# Fitting an antibody to the edge of a DUF211 domain

How can an antibody hold a surface where exposed strand backbone, hydrophobic side chains and charged groups lie side by side? Each asks for different chemistry, and covering a polar group without offering it a partner costs energy. This is the problem posed by a DUF211 domain-containing protein from a Micrarchaeota archaeon.

Target sequence: MEDVRVRKIVLDVLKPMEPSILEVARNITALEGVDGVYIDLLEIDKKVENVKIAVRGKNLSYFEINQVIESTGATIHSIDHAYTVREGTPRYEGFD

Starting antibody Fv: VH: EVQLVESGGGLVQPGGSLRLSCAASGFTDDFIAIHWVRQAPGKGLEWVAYINDVLGNTYYADSVKGRFTISADTSKNTAYLQMNSLRAEDTAVYYCARDAGLGGGIYIRTGQFPYWGQGTLVTVSS VL: DIQMTQSPSSLSASVGDRVTITCRASQSIFSSLAWYQQKPGKAPKLLIYSASSLQSGVPSRFSGSRSGTDFTLTISSLQPEDFATYYCQQGLLFPLTFGQGTKVEIK

Predicted starting complex, target first:
């Protein structure tokens, strides 16, 4: 068992217009261990969308999330926030 | 039953401050994503500010930027609008409003508001 | 900023009339357009979301359509409870913006 679990990641992402934000959200949510996906559209410039994506779950895989995002032709510009816990830590809603 | 309830409105002199509250209840999610929209007497609707406490996002209309601060307290399921340096043109009914979630753990800001509070009146007058 | 130009600013109509209100976005907003009804002293009520989708609990006499950056709210047969002010609103990009409103009055 791993000692450390990733519970939340917030990403700044630059994506092409297609696929849609909804389709990206569905593809990330389909990954095992993902409980929720939150996306805000920040800006559209020359058919490129700048979005902020939060992913919540019990034990997130950044590798799998990045693979989904890169498969669309998108690029993670930065990881703006990460929340990790030791295995067995109760979820505290104020920290997510 | 889903509800949004604003409070904290009142009469204040120009240059003064007020803090508005938007208490949310009946939602099945555990985060705050709230817009403030205001309406001056006899006028149309104006979007003011937005917070999403999962993403850590805040945005403001240019007319209030630098004077108003939006914040949230997840433990109280409440958003706040701190209004400083108030002007006569800030006189309005202030509504809080919220997007619907999409279900299945997906939340996208659509900017379309099925949920509104009843409004709270702010009057800025000498 | 995306400007929403709504017309007319007011209109008079009789019960049973077909009423059409238009809204034009200053740039493409795709289908990110909502229509609201507001009665005096009340919060706005969402009628149409995503340009053409009817909100739950809203009568089917209300409909919305899109052609490019032009959006239309239609009331097929005006009822007494429909005398109100109507607003369009784009939800795509900040700042979110509303049309100036259309007051529908009894003739």
């Amino acid at each position: 068992m791993e000692d450390v679990r990733v519970r939340k990641i917030v990403l700044d992402v630059l994506k092409p217009m297609e696929p849609s934000i909804l389709e990206v959200a569905r593809n990330i949510t389909a990954l095992e261990g993902v409980d929720g996906v939150y996306i805000d559209l920040l800006e559209i410039d020359k058919k490129v969308e700048n979005v902020k994506i939060a992913v919540r779950g019990k034990n997130l895989s950044y590798f799998e999330i990045n693979q989904v995002i890169e498969s669309t032709g998108a690029t993670i510009h930065s990881i703006d926030h990460a929340y990790t816990v030791r295995e067995g830590t109760p979820r505290y809603e104020g920290f997510d | 039953e889903v509800q949004l309830v604003e409070s904290g409105g009142g009469l204040v002199q120009p240059g003064g401050s007020l803090r508005l509250s938007c208490a949310a209840s009946g939602f099945t999610d555990d985060f705050i994503a709230i817009h403030w929209v205001r309406q001056a007497p006899g006028k149309g609707l104006e979007w003011v500010a937005y917070i999403n406490d999962v993403l850590g996002n805040t945005y403001y209309a240019d007319s209030v930027k630098g004077r108003f601060t939006i914040s949230a307290d997840t433990s109280k399921n409440t958003a706040y609008l701190q209004m400083n340096s108030l002007r006569a043109e800030d006189t309005a009914v202030y509504y809080c409003a919220r997007d619907a979630g999409l279900g299945g753990g997906i939340y996208i800001r659509t900017g379309q508001f099925p949920y509104w509070g009843q409004g709270t009146l702010v009057t800025v007058s000498s | 900023d995306i400007q929403m130009t709504q017309s007319p600013s007011s209109l008079s109509a009789s019960v049973g009339d077909r009423v059409t209100i238009t809204c034009r976005a200053s740039q493409s907003i795709f289908s990110s357009l909502a229509w609201y009804q507001q009665k005096p002293g009340k919060a706005p009520k969402l009628l149409i979301y995503s340009a053409s989708s009817l909100q739950s609990g809203v009568p089917s006499r209300f409909s919305g359509s899109r052609s490019g950056t032009d959006f239309t709210l239609t009331i097929s047969s005006l009822q007494p409870e429909d005398f109100a002010t109507y607003y369009c609103q784009q939800g795509l990009l900040f700042p979110l913006t509303f049309g100036q409103g259309t007051k529908v009055e009894i003739k």

Residues are numbered sequentially along each chain. Every structure and every shift in binding here comes from computation, with nothing measured at the bench. Each step makes one substitution in the working design, the best so far, and is judged against it.

## The CDR-H3 loop

Step 1. What happens when CDR-H3 gains a long, charged side chain through heavy-chain Gly105Arg?

Result: Predicted affinity is essentially unchanged, and glycine stays. Both residues form a backbone hydrogen bond with target Val37. Arginine also rests against target Thr29 and Asp35 and hydrogen-bonds to the backbone of Thr29 and Val34. Perhaps these additions only repay the cost of immobilizing a flexible side chain.

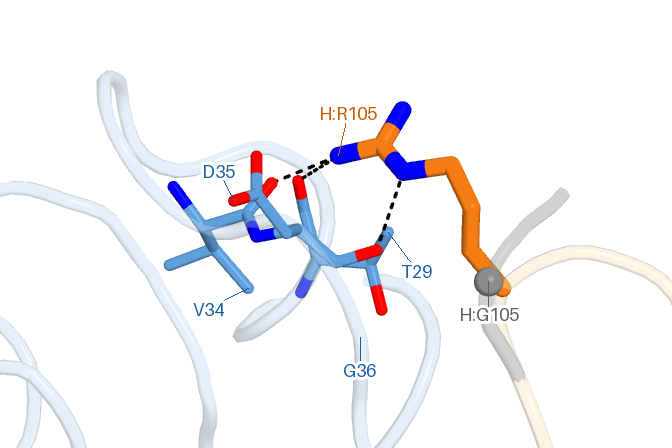
Heavy-chain Gly105Arg beside target Thr29, Val34, Asp35 and Gly36, with the old side chain gray, the new one orange and target residues blue. The close-ups each come from a single predicted structure, whose polar contacts are dashed; the text follows the consensus of the predictions, so the two can differ.

Step 2. What does heavy-chain Gly101Pro do, earlier in the same loop?

Result: Predicted affinity increases, and Pro101 joins the working design. Neither residue makes a lasting contact with the target, so contacts do not explain the gain. Proline restricts the backbone, and may help hold this glycine-rich loop in its binding shape.

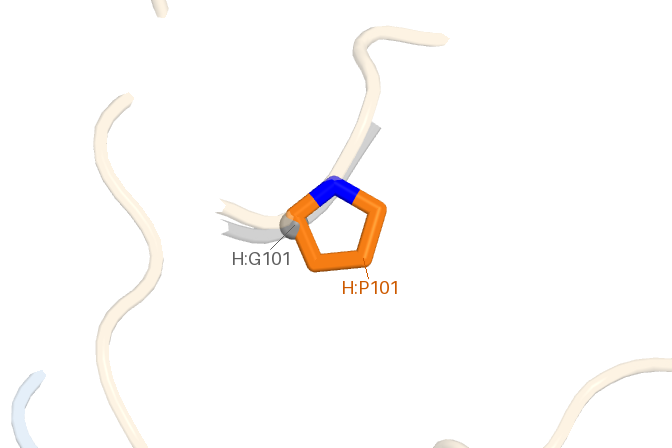
Heavy-chain Gly101Pro, with no target residue near enough to draw.

## The target's strands

Step 3. How does a larger hydrophobic residue fare in CDR-H2, with heavy-chain Leu55Trp?

Result: The substitution is predicted to be severely damaging and is dropped. Leucine lies against target Asp40, Lys52, Ile53 and Ala54, with a backbone hydrogen bond to Lys52. Tryptophan yields no reliable model of the complex. The space may be closely fitted to leucine's shape.

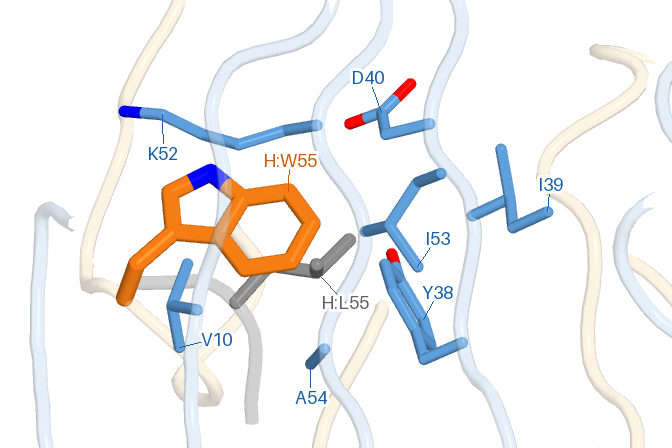
Heavy-chain Leu55Trp among target Val10, Tyr38, Asp40, Lys52, Ile53 and Ala54.

Step 4. What follows when heavy-chain Tyr107Asn exchanges a CDR-H3 ring for a small amide?

Result: Predicted affinity decreases, so tyrosine remains. Asparagine preserves the backbone hydrogen bonds with target Val37 and Ile39 and still touches Tyr38, but neighboring heavy-chain Ile106 loses contact with target Ala25. The ring plausibly covers Tyr38 more fully and steadies the loop.

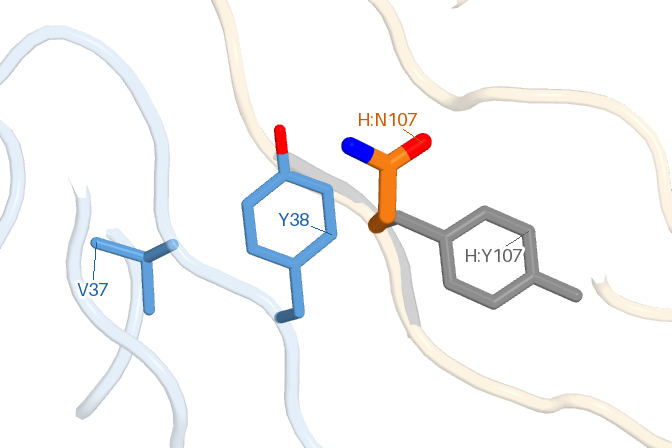
Heavy-chain Tyr107Asn next to target Val37 and Tyr38.

Step 5. And the same amide two positions along, heavy-chain Arg109Asn?

Result: This is predicted to be damaging and is set aside. Arginine pairs its backbone with target Ile39, lies against Asp40 and hydrogen-bonds to the backbone of Leu41. Asparagine retains only the Ile39 bond, suggesting that arginine's reach and hydrogen-bond donors both matter.

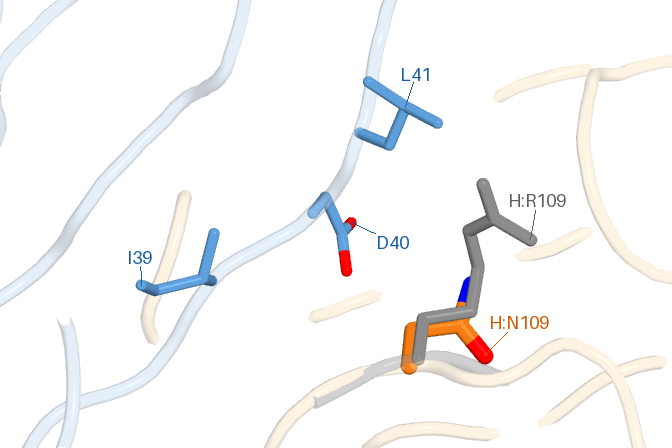
Heavy-chain Arg109Asn alongside target Ile39, Asp40 and Leu41.

## The flanks of the site

Step 6. Does swapping one isomer for another in CDR-L3, light-chain Leu92Ile, make a difference?

Result: Predicted affinity decreases, and leucine is kept. Both residues touch target Leu41 and Ile44, so the contacts alone give no explanation. Isoleucine branches closer to the backbone and may fit this hydrophobic pair less comfortably.

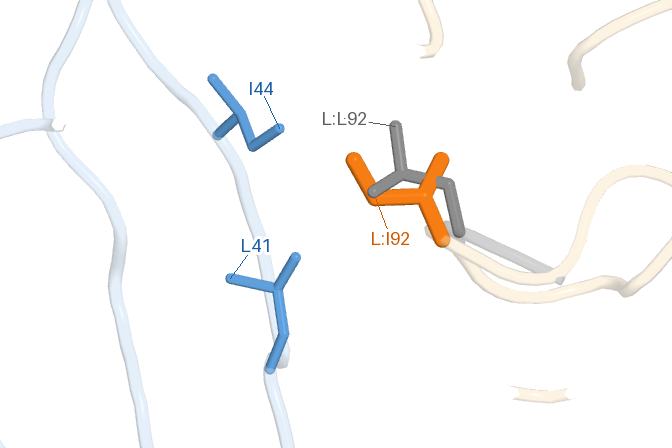
Light-chain Leu92Ile with target Leu41 and Ile44.

Step 7. What is the effect of heavy-chain Phe31Leu in CDR-H1?

Result: It is predicted to be tolerated, though without a gain, so phenylalanine stays. The ring leans on target Tyr38, whereas leucine has no persistent target contact. This interaction seems to contribute little, perhaps because heavy-chain Val54 and Tyr107 also cover Tyr38.

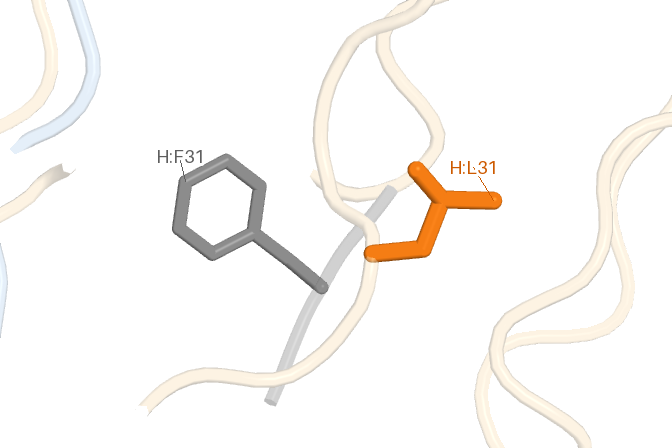
Heavy-chain Phe31Leu, with the old binder laid onto the new pose and no target residue close enough to draw.

Step 8. How does a polar side chain do in CDR-L3, with light-chain Leu92Gln?

Result: Predicted affinity decreases sharply, and the substitution is discarded. Leucine touches both target Leu41 and Ile44, but glutamine keeps only Ile44. An amide is a poor partner for hydrocarbon. Together with step 6, this suggests that the position needs both hydrophobicity and a particular shape.

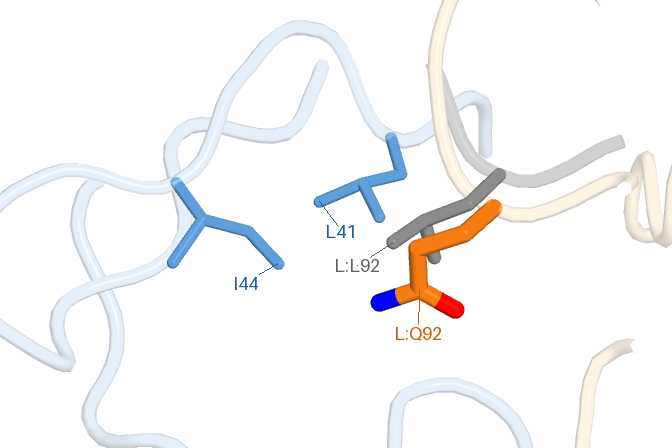
Light-chain Leu92Gln facing target Leu41 and Ile44.

Step 9. What does one extra carbon bring to CDR-H2, in heavy-chain Val54Leu?

Result: The modelled effect is damaging, so valine remains. Valine touches target Tyr38 and Arg56 and makes a backbone hydrogen bond to Lys8. Leucine keeps all this and adds packing against target Lys8 and Ala54. The contacts do not account for the loss, though crowding is one possibility.

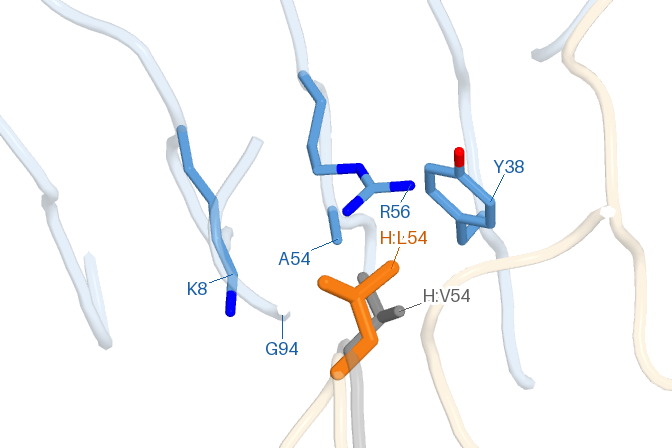
Heavy-chain Val54Leu near target Lys8, Tyr38, Ala54, Arg56 and Gly94.

## Around target Asp40

Step 10. What happens when light-chain Phe94Arg replaces a CDR-L3 ring with a positive charge?

Result: The substitution is predicted to be advantageous, and Arg94 is carried forward. Phenylalanine only grazes target Leu41, while arginine forms a salt bridge with Asp40. Heavy-chain Arg109 gains a salt bridge to the same aspartate. Meanwhile heavy-chain Tyr50 loses its hydrogen bond and packing with Asp40, and heavy-chain Tyr59 leaves target Leu42. The new charge pairs apparently outweigh those losses.

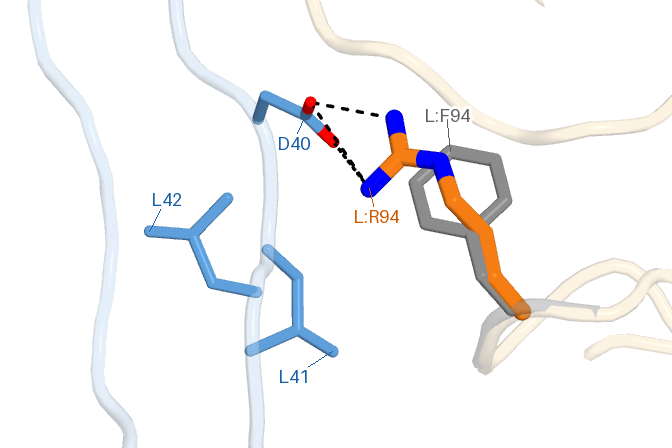
Light-chain Phe94Arg with target Asp40, Leu41 and Leu42.

Step 11. How does a flexible, unbranched residue fare in CDR-H2, with heavy-chain Leu55Met?

Result: Predicted affinity decreases, and leucine holds its place. Leucine now touches target Tyr38, Lys52, Ile53 and Ala54. Methionine keeps Tyr38 and Lys52 but trades Ile53 and Ala54 for Ile39 and Asp40, and loses the backbone hydrogen bond to Lys52. As with tryptophan, hydrophobicity without leucine's shape seems insufficient.

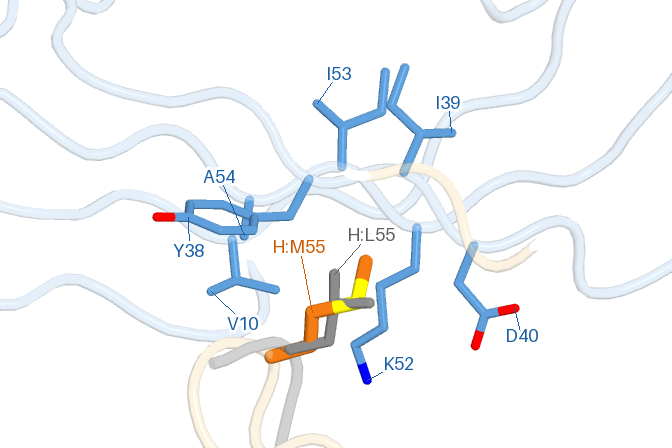
Heavy-chain Leu55Met amid target Tyr38, Ile39, Asp40, Lys52, Ile53 and Ala54.

Step 12. What about a positive charge in CDR-H2, through heavy-chain Tyr50Arg?

Result: A large decrease in affinity is predicted, and tyrosine stays. Tyrosine only brushes target Asp40 at this stage, yet the arginine variant cannot be placed on the target with confidence. With two arginines already on Asp40, a third may bring repulsion, or the ring may be needed to support the antibody's own loops.

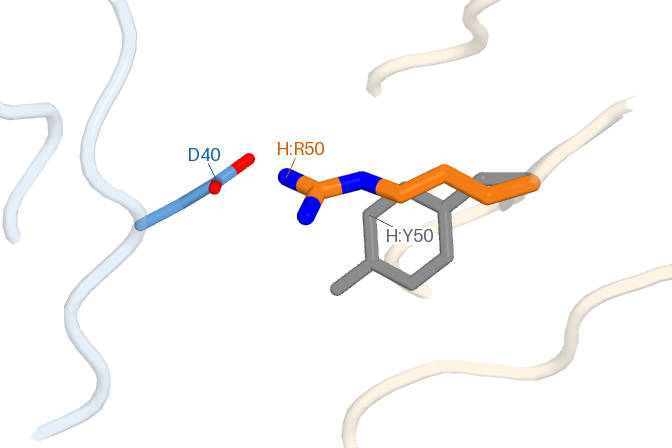
Heavy-chain Tyr50Arg near target Asp40, with the variant laid onto the earlier design's pose.

Step 13. What comes of turning a CDR-H2 amide into a hydrocarbon, with heavy-chain Asn57Leu?

Result: Predicted affinity increases, and Leu57 enters the working design. Asparagine hydrogen-bonds to target Asp40, whereas leucine nestles against Asp40, Leu42 and Lys52. Heavy-chain Tyr50 recovers its hydrogen bond to Asp40, while heavy-chain Leu55 loses its backbone bond to Lys52. Since the aspartate has other polar partners, this position is probably better used covering Leu42 and the lysine's hydrocarbon stem.

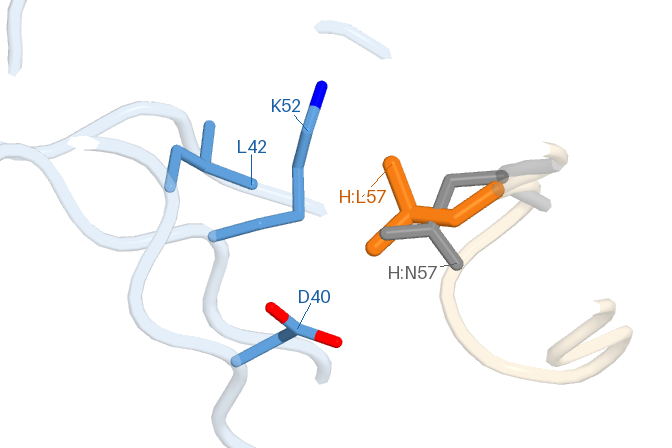
Heavy-chain Asn57Leu against target Asp40, Leu42 and Lys52.

## The helix, strand edge and neighboring loop

Step 14. How does CDR-H3 respond to heavy-chain Ile106Thr?

Result: This is predicted to be damaging and is not retained. Isoleucine sits on Ala25, Arg26 and Thr29 of the target helix. Threonine makes only glancing contact with target Ala25, Thr29 and Val37. It shares isoleucine's branching but is shorter and more polar, so it likely leaves the helix poorly covered.

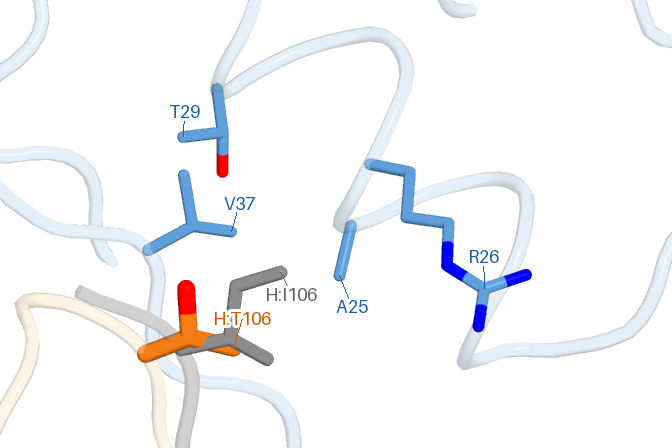
Heavy-chain Ile106Thr by target Ala25, Arg26, Thr29 and Val37.

Step 15. What does threonine, a common strand residue, do one position later, in heavy-chain Tyr107Thr?

Result: Predicted affinity decreases steeply, so tyrosine is kept. Tyrosine pairs its backbone with target Val37 and Ile39 and lies on Tyr38, but with threonine no dependable bound arrangement emerges. Two small polar replacements have now fared worse, suggesting that the large ring supports the backbone pairing.

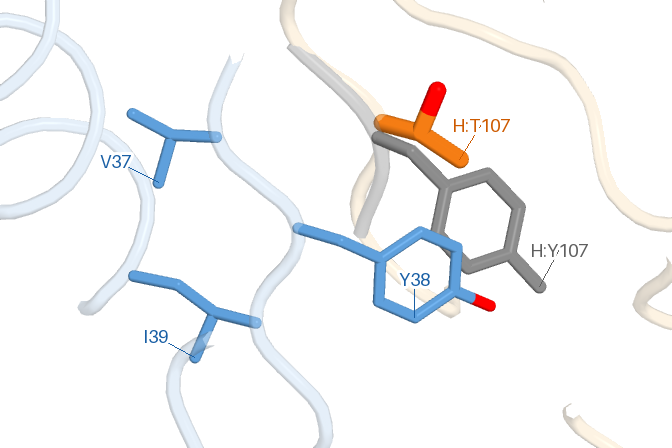
Heavy-chain Tyr107Thr with target Val37, Tyr38 and Ile39.

Step 16. What changes when light-chain Phe30Arg puts a charge in CDR-L1?

Result: The substitution is predicted to be tolerated, with no clear benefit, and phenylalanine remains. Both side chains touch target Met17, and arginine adds a salt bridge with Glu49. At the rim, water may compete for those charges and leave little net gain.

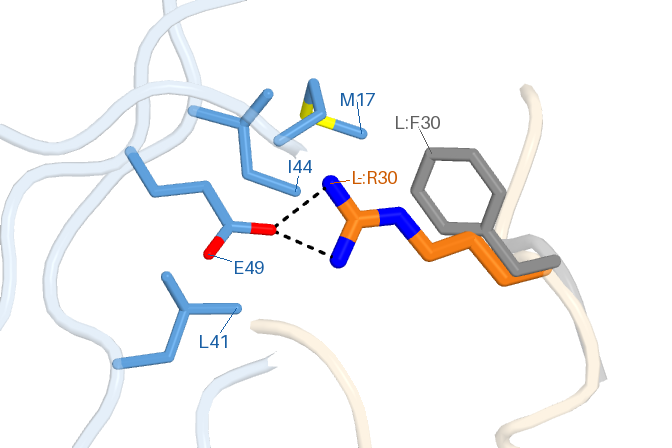
Light-chain Phe30Arg near target Met17, Leu41, Ile44 and Glu49.

Step 17. How does an aromatic residue compare in CDR-H3, with heavy-chain Arg109Tyr?

Result: The prediction is strongly damaging, and arginine stays. Tyrosine keeps the backbone bond with target Ile39 and the packing on Asp40, but loses the Asp40 salt bridge and the hydrogen bond to the Leu41 backbone. Light-chain Arg94 picks up a bond to that backbone and heavy-chain Tyr50 settles against Asp40, while light-chain Leu93 loses Leu41. Like asparagine, tyrosine apparently cannot replace arginine's long, charged hydrogen-bond donor.

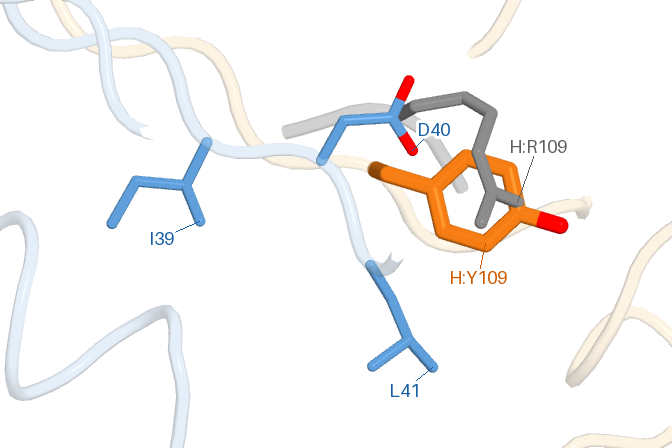
Heavy-chain Arg109Tyr beside target Ile39, Asp40 and Leu41.

Step 18. What follows from removing a CDR-H3 side chain, as in heavy-chain Ile108Gly?

Result: Predicted affinity decreases greatly, and isoleucine is retained. It rests on Ile21 and Leu22 of the target helix, whereas the glycine variant gives no trustworthy complex. Glycine probably both removes a hydrophobic anchor and loosens the backbone between two residues that pair with the target strand.

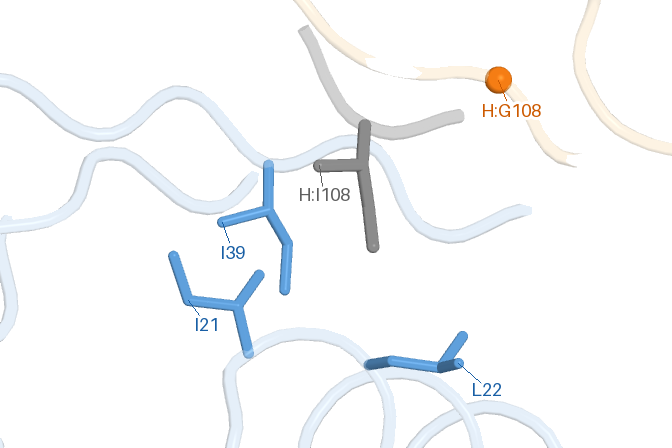
Heavy-chain Ile108Gly near target Ile21, Leu22 and Ile39, with the variant laid onto the earlier design's pose.

## What this target wants from a binder

The best design overall carries heavy-chain Gly101Pro and Asn57Leu with light-chain Phe94Arg. Its predicted binding is far better than that of the starting antibody, and its interface is modelled with confidence.

Final design: VH: EVQLVESGGGLVQPGGSLRLSCAASGFTDDFIAIHWVRQAPGKGLEWVAYINDVLGLTYYADSVKGRFTISADTSKNTAYLQMNSLRAEDTAVYYCARDAPLGGGIYIRTGQFPYWGQGTLVTVSS VL: DIQMTQSPSSLSASVGDRVTITCRASQSIFSSLAWYQQKPGKAPKLLIYSASSLQSGVPSRFSGSRSGTDFTLTISSLQPEDFATYYCQQGLLRPLTFGQGTKVEIK

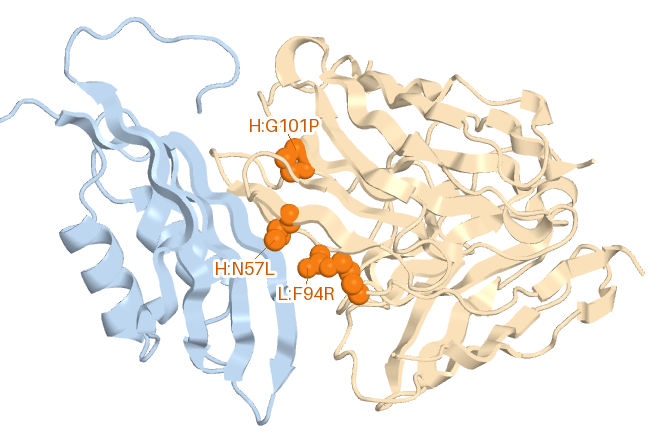
The whole final complex, with the target pale blue, the binder pale orange and side chains that differ from the start as orange spheres.

The predictions favor a CDR-H3 that pairs its backbone with target Val37 and Ile39. They favor heavy-chain Tyr107 over target Tyr38, hydrophobic heavy-chain Ile106 and Ile108 against the helix, and proline at heavy-chain position 101, away from the contact surface.

At target Asp40, they favor salt bridges from heavy-chain Arg109 and light-chain Arg94, with tyrosine kept at heavy-chain position 50. Around these belong well-fitted hydrocarbon side chains: heavy-chain Val54, Leu55 and Leu57 on the strands, and light-chain Leu92 on target Leu41 and Ile44. Heavy-chain positions 31 and 105 and light-chain position 30 appear more forgiving.

The predictions argue against shrinking the CDR-H3 anchors, replacing heavy-chain Arg109, adding another arginine at heavy-chain position 50, or putting a polar group at light-chain position 92. Even hydrophobic swaps are disfavored at heavy-chain positions 54 and 55 and light-chain position 92, where shape appears to matter more than added contact.